# Side-chain choices in a minibinder for dephospho-CoA kinase

The target is dephospho-CoA kinase from *Dialister*.

Target sequence: MFIIGLTGGIGTGKSIVSNYMQTLQIPVIDADKITREIQEQDRSLLCQLSQIFGKCILNEKGTLNRAILSEIVFSDENKLAQLNRVMHPAIWRQIEKLLKKYMEQEVPLVVLDIPLLIEVGWHHYVDSVWVVSIPLQLQIARVVERDRIDKEQALLRIKQQMSTREKQLYADVVIDNSQTMEKTQQQVDEELEKIPGFTWGK

Starting binder: RRRRRLLLRLLRRIRRYNGNDDISEEFVERMFRYAERLMEEYENAKDNPPEREEVRFKIYQLRFAFFIFFGEEALEYLPFPD

All structures and binding outcomes here are computed predictions, untested by experiment.

## Helix 3 and the target's nonpolar surface

Phe64Ile, in binder helix 3, weakens the modelled interaction. Phenylalanine lies against target Asn84, His88, Ile91, Leu116 and Val120, whereas isoleucine no longer reaches Ile91 or Leu116. The smaller side chain probably underfills this largely nonpolar site. The starting design remains the incumbent, the best so far and the basis of the next variant.

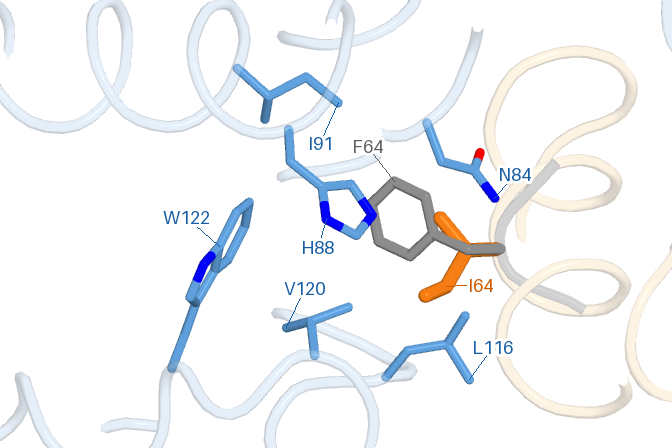
Phe64Ile, with the old side chain gray, the new one orange, and target Asn84, His88, Ile91, Leu116, Val120 and Trp122 blue. Only one of the repeated predictions is pictured each time, with dashes for its possible hydrogen bonds; some don't hold up in repeat predictions, and the text doesn't count them.

Ile68Gly also comes out behind in the prediction. Isoleucine's packing against target Thr35 and Met87 disappears, and its backbone hydrogen bond to target Gln39 gives way to one with Arg66. Lost packing and glycine's poor helix propensity are both plausible causes.

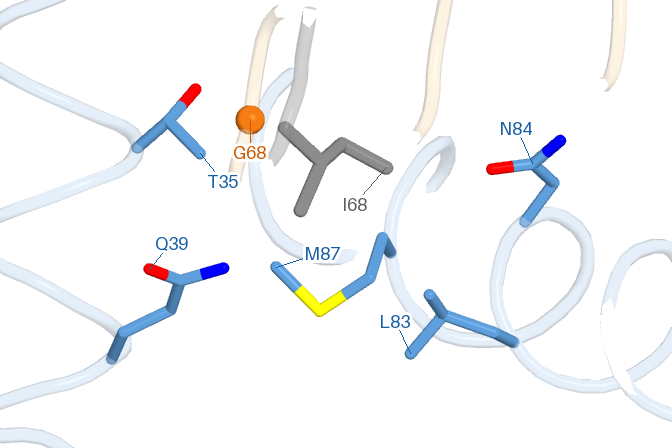
Ile68Gly among target Thr35, Gln39, Leu83, Asn84 and Met87.

With Tyr60Gln, predicted binding is unchanged. Tyrosine hydrogen-bonds to target His88 and rests against His88, Glu119 and Val120, while glutamine only grazes Glu119. These ring contacts appear dispensable. A tie leaves the incumbent in place.

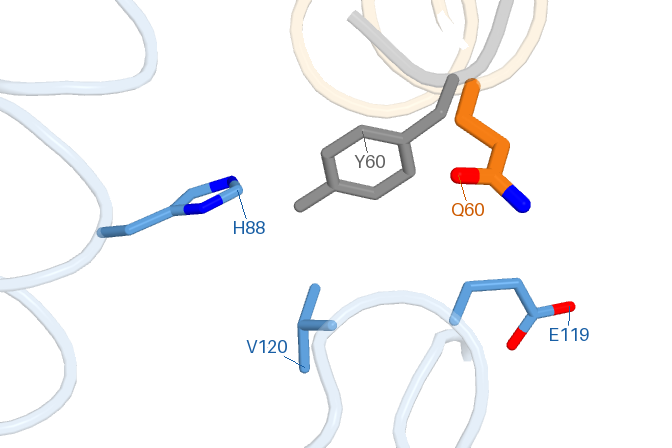
Tyr60Gln beside target His88, Glu119 and Val120.

Ala65Met makes no appreciable difference to the prediction. Methionine keeps alanine's contacts with target Phe74 and Leu80 and adds Ser70 and Val73. However, binder Phe64 and Phe66 lose touch with target Val120 and Phe74, respectively, which may offset the gain.

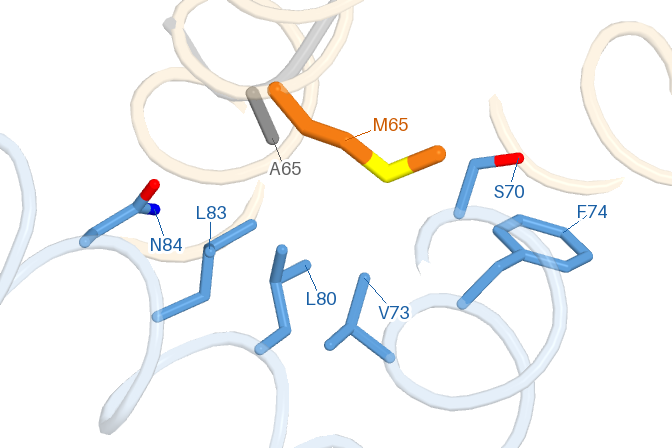
Ala65Met near target Ser70, Val73, Phe74 and Leu80.

## Polar contacts along helix 1

Arg9Glu, a charge reversal in helix 1, leaves the modelled interaction about as strong as before. Arginine hydrogen-bonds to the backbone of target Asp147 and Arg148; glutamate instead forms a salt bridge with target Arg157. One polar attachment seems to stand in for another.

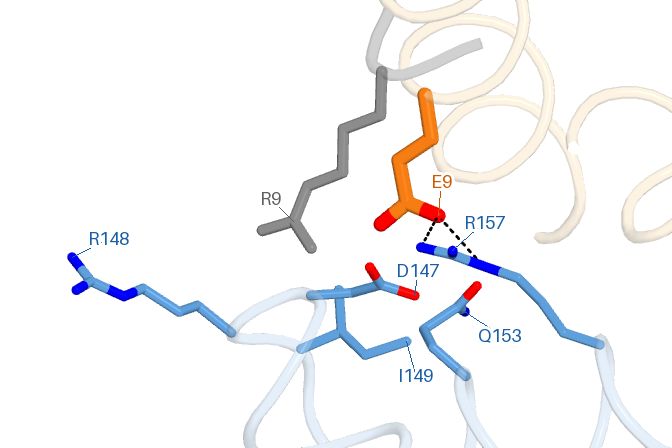
Arg9Glu with target Asp147, Arg148, Gln153 and Arg157.

Tyr17His/Gly71Pro, altering helix 1 and the loop after helix 3, reduces predicted binding. Tyrosine's backbone hydrogen bond to target Arg36 and glycine's faint contact with target Asp32 vanish, and neither replacement finds a lasting partner. Binder Asn18 also loses its hydrogen bond to target Arg66. Proline may strain the loop, but the two substitutions cannot be separated.

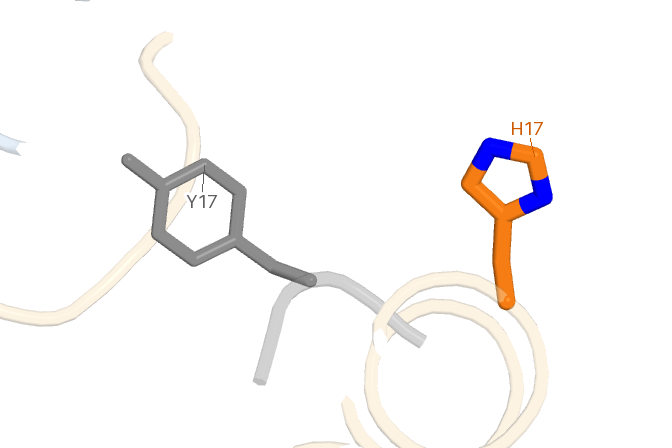
Tyr17His, with the old binder overlaid on the new pose and no target residue near enough to draw.

## Helix 3 and its flanking contacts

The predicted effect of Tyr60Phe/Phe69Glu, both in helix 3, is negative. Binder position 60 keeps its packing but loses the hydrogen bond to target His88. Binder Phe69 sits among target Leu69, Ser70, Val73, Phe74 and Leu83; glutamate gains hydrogen bonds to target Gln39 and Ser70 but loses the Val73 contact and a backbone bond to Arg66. Placing a charge in this greasy patch is the likelier cost, although that substitution is not tested alone.

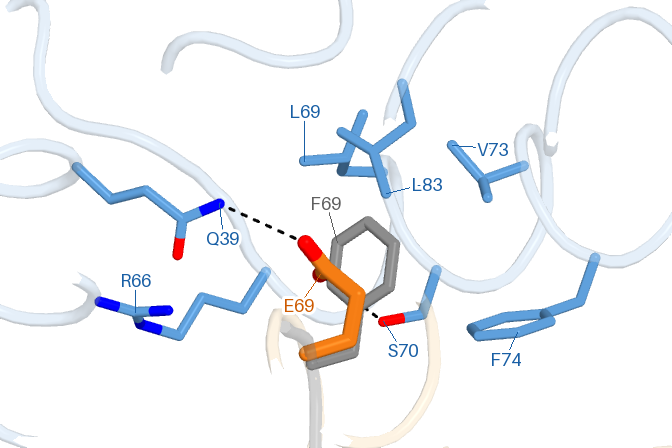
Phe69Glu amid target Gln39, Leu69, Ser70, Val73, Phe74 and Leu83.

Tyr60Leu draws level with the incumbent in the prediction. Of tyrosine's target partners, leucine retains only Glu119, again suggesting that this position need not reach His88 or Val120.

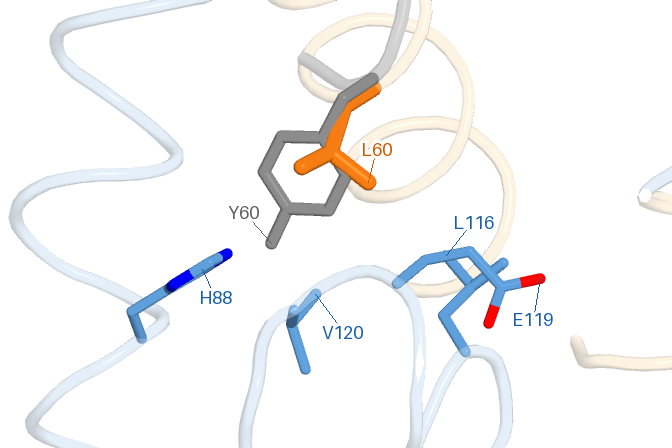
Tyr60Leu alongside target His88, Leu116, Glu119 and Val120.

Leu78Tyr, in the binder's C-terminal loop, has a neutral predicted effect. Leucine merely brushes target Gln160, whereas tyrosine lies against both Gln160 and Arg157. Binder Tyr77 meanwhile loses its own contact with that arginine, so the packing may simply be redistributed.

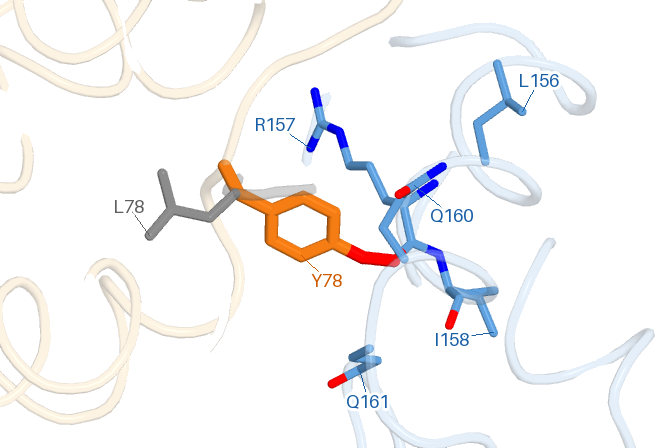
Leu78Tyr near target Arg157, Gln160 and Gln161.

Predicted binding holds steady with Arg13Lys in helix 1. Arginine forms a salt bridge with target Asp147 but also sits near the positive Arg146, while lysine makes no persistent contact. Removing an attraction and a repulsion together may balance out.

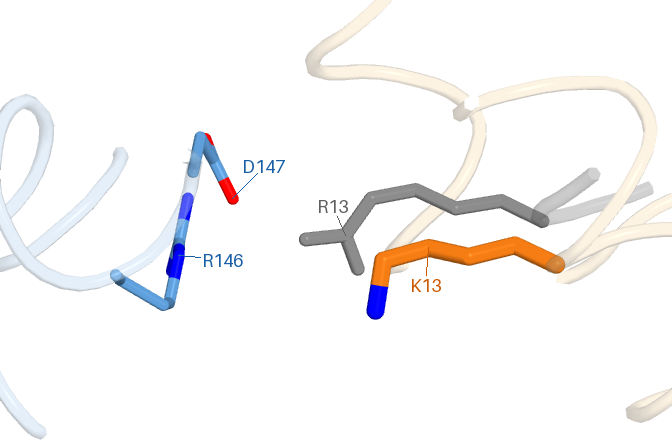
Arg13Lys with target Arg146 and Asp147.

Back in helix 3, Tyr60Asp leaves predicted binding unchanged. Aspartate gives up the ring's packing and hydrogen bond and only skims target Glu119. Even a short acidic side chain is tolerated here.

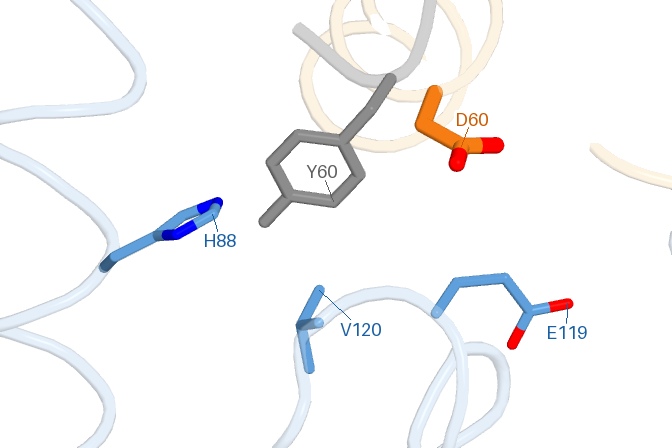
Tyr60Asp next to target His88, Glu119 and Val120.

The neighbouring substitution Gln61Leu neither strengthens nor weakens the modelled interaction. Leucine preserves the contact with target Ala81 and the backbone hydrogen bond to Asn84, and adds packing against Asn84. A bond made through the backbone can survive a change of side chain, which may explain the tolerance.

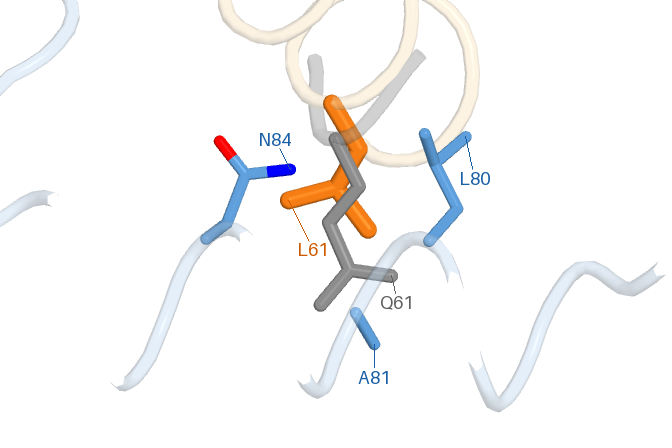
Gln61Leu beside target Leu80, Ala81 and Asn84.

## The polar rim of the interface

With Leu6Glu in helix 1, the modelled interaction gets stronger. Leucine scarcely reaches target Arg157, whereas glutamate forms a salt bridge with it. Unlike Arg9Glu, which reaches the same arginine, this substitution surrenders no hydrogen bonds, a likely reason for the different result. The variant becomes the incumbent.

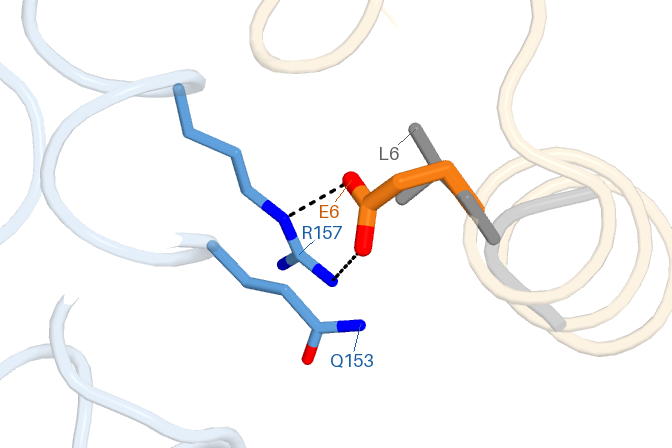
Leu6Glu with target Gln153 and Arg157.

Tyr34Met/Tyr60Glu, in helices 2 and 3, falls behind the new incumbent in the prediction. Binder Tyr34 hydrogen-bonds to and leans on target Glu77; methionine touches target Phe74 instead. Binder position 60, already only grazing target Glu119 in this incumbent, does the same as glutamate. Its earlier tolerance points toward Tyr34Met as the cost, without proving it.

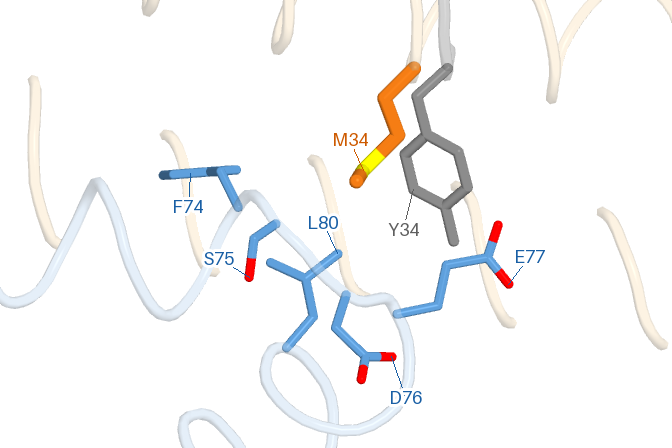
Tyr34Met near target Phe74, Glu77 and Leu80.

Arg1Ser/Asp82Gln, at the binder's two ends, improves predicted binding. Position 1 has no stable target partner before or after. At position 82, aspartate lies marginally against the acidic target Glu166, while glutamine hydrogen-bonds to the backbone of target Lys159 and Gln161. A neutral hydrogen-bond donor plausibly suits this spot better, though neither substitution is isolated. Both join Leu6Glu in the incumbent.

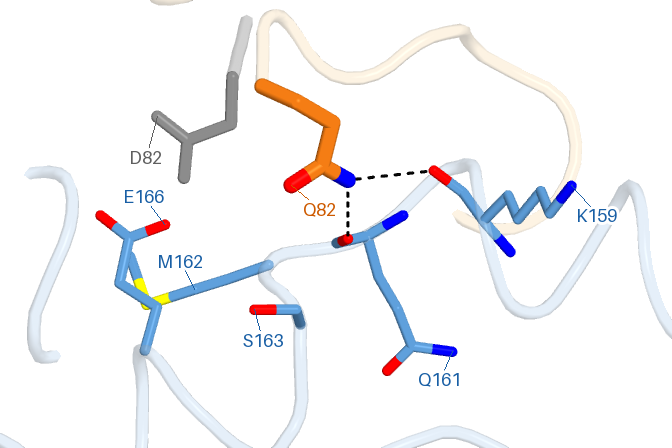
Asp82Gln among target Lys159, Gln161, Met162, Ser163 and Glu166.

For Tyr17Arg/Arg37Lys, in helices 1 and 2, the predicted effect is negative. In the incumbent, binder Tyr17 hydrogen-bonds to target Asp32 as well as making its backbone bond to Arg36; arginine keeps neither. Binder position 37 has no regular contact in either form. As in the variant containing Tyr17His, binder Asn18 lets go of target Arg66. The tyrosine may help seat this end of the helix, but both tests include a second substitution.

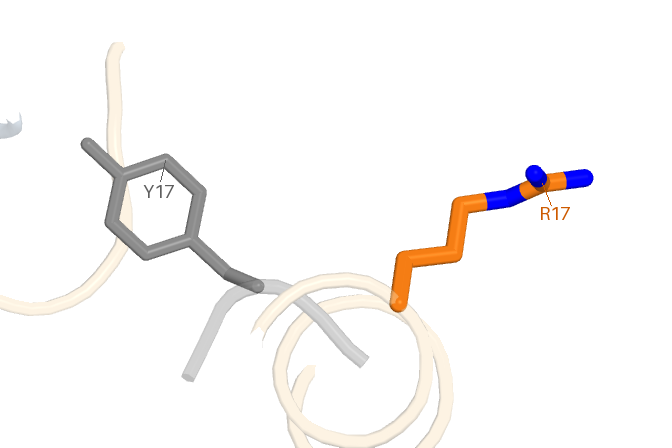
Tyr17Arg, with the old binder superimposed on the new pose and no target residue within drawing range.

Tyr77Phe, in helix 4, makes the modelled interaction weaker. The incumbent's tyrosine both packs against and hydrogen-bonds to target Arg157, and phenylalanine retains only the packing. The hydroxyl therefore seems useful, although contacts also shift elsewhere, including the loss of packing between binder Phe80 and target Met162.

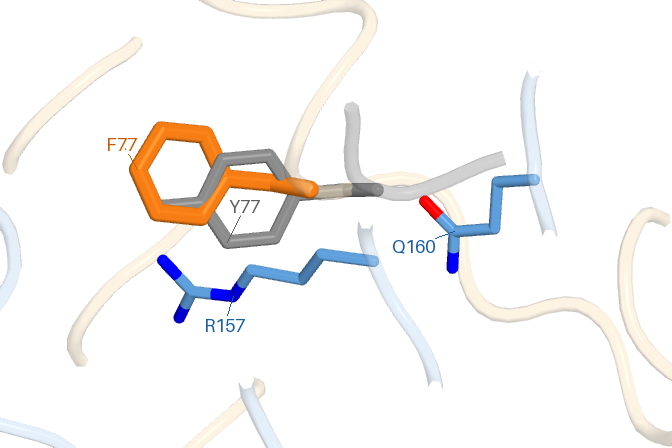
Tyr77Phe beside target Arg157 and Gln160.

## The interface as a whole

The best design carries Arg1Ser/Leu6Glu/Asp82Gln. It comes out far ahead of the start in the prediction, with a confidently modelled interface.

Final binder: SRRRRELLRLLRRIRRYNGNDDISEEFVERMFRYAERLMEEYENAKDNPPEREEVRFKIYQLRFAFFIFFGEEALEYLPFPQ

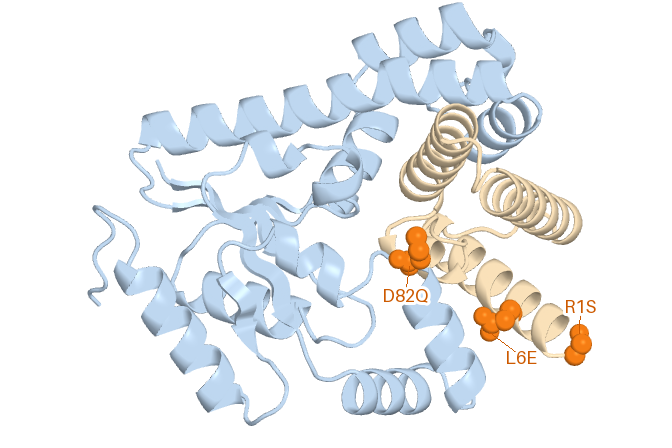
The final complex, with the target pale blue, the binder pale orange and side chains that differ from the start as orange spheres.

At the centre, the predictions favor substantial nonpolar side chains on binder helix 3: Phe64 against target Ile91 and Val120, Ile68 against target Thr35 and Met87, and probably Phe69 in the patch around target Phe74. Binder position 60 accepts varied chemistry, and leucine at 61 or methionine at 65 brings no predicted gain.

Around the rim, they favor matched polar groups: an acid at binder position 6 and a tyrosine at 77, both engaging target Arg157. Paired substitutions give less certain support for a neutral amide at binder position 82, introduced with serine at 1, and for keeping binder Tyr17 and Tyr34.

The predictions argue against shrinking binder residues 64 or 68 or removing the hydroxyl at 77, and more tentatively against an acid at 69 or proline at 71. New contacts appear most useful when they cost few existing ones.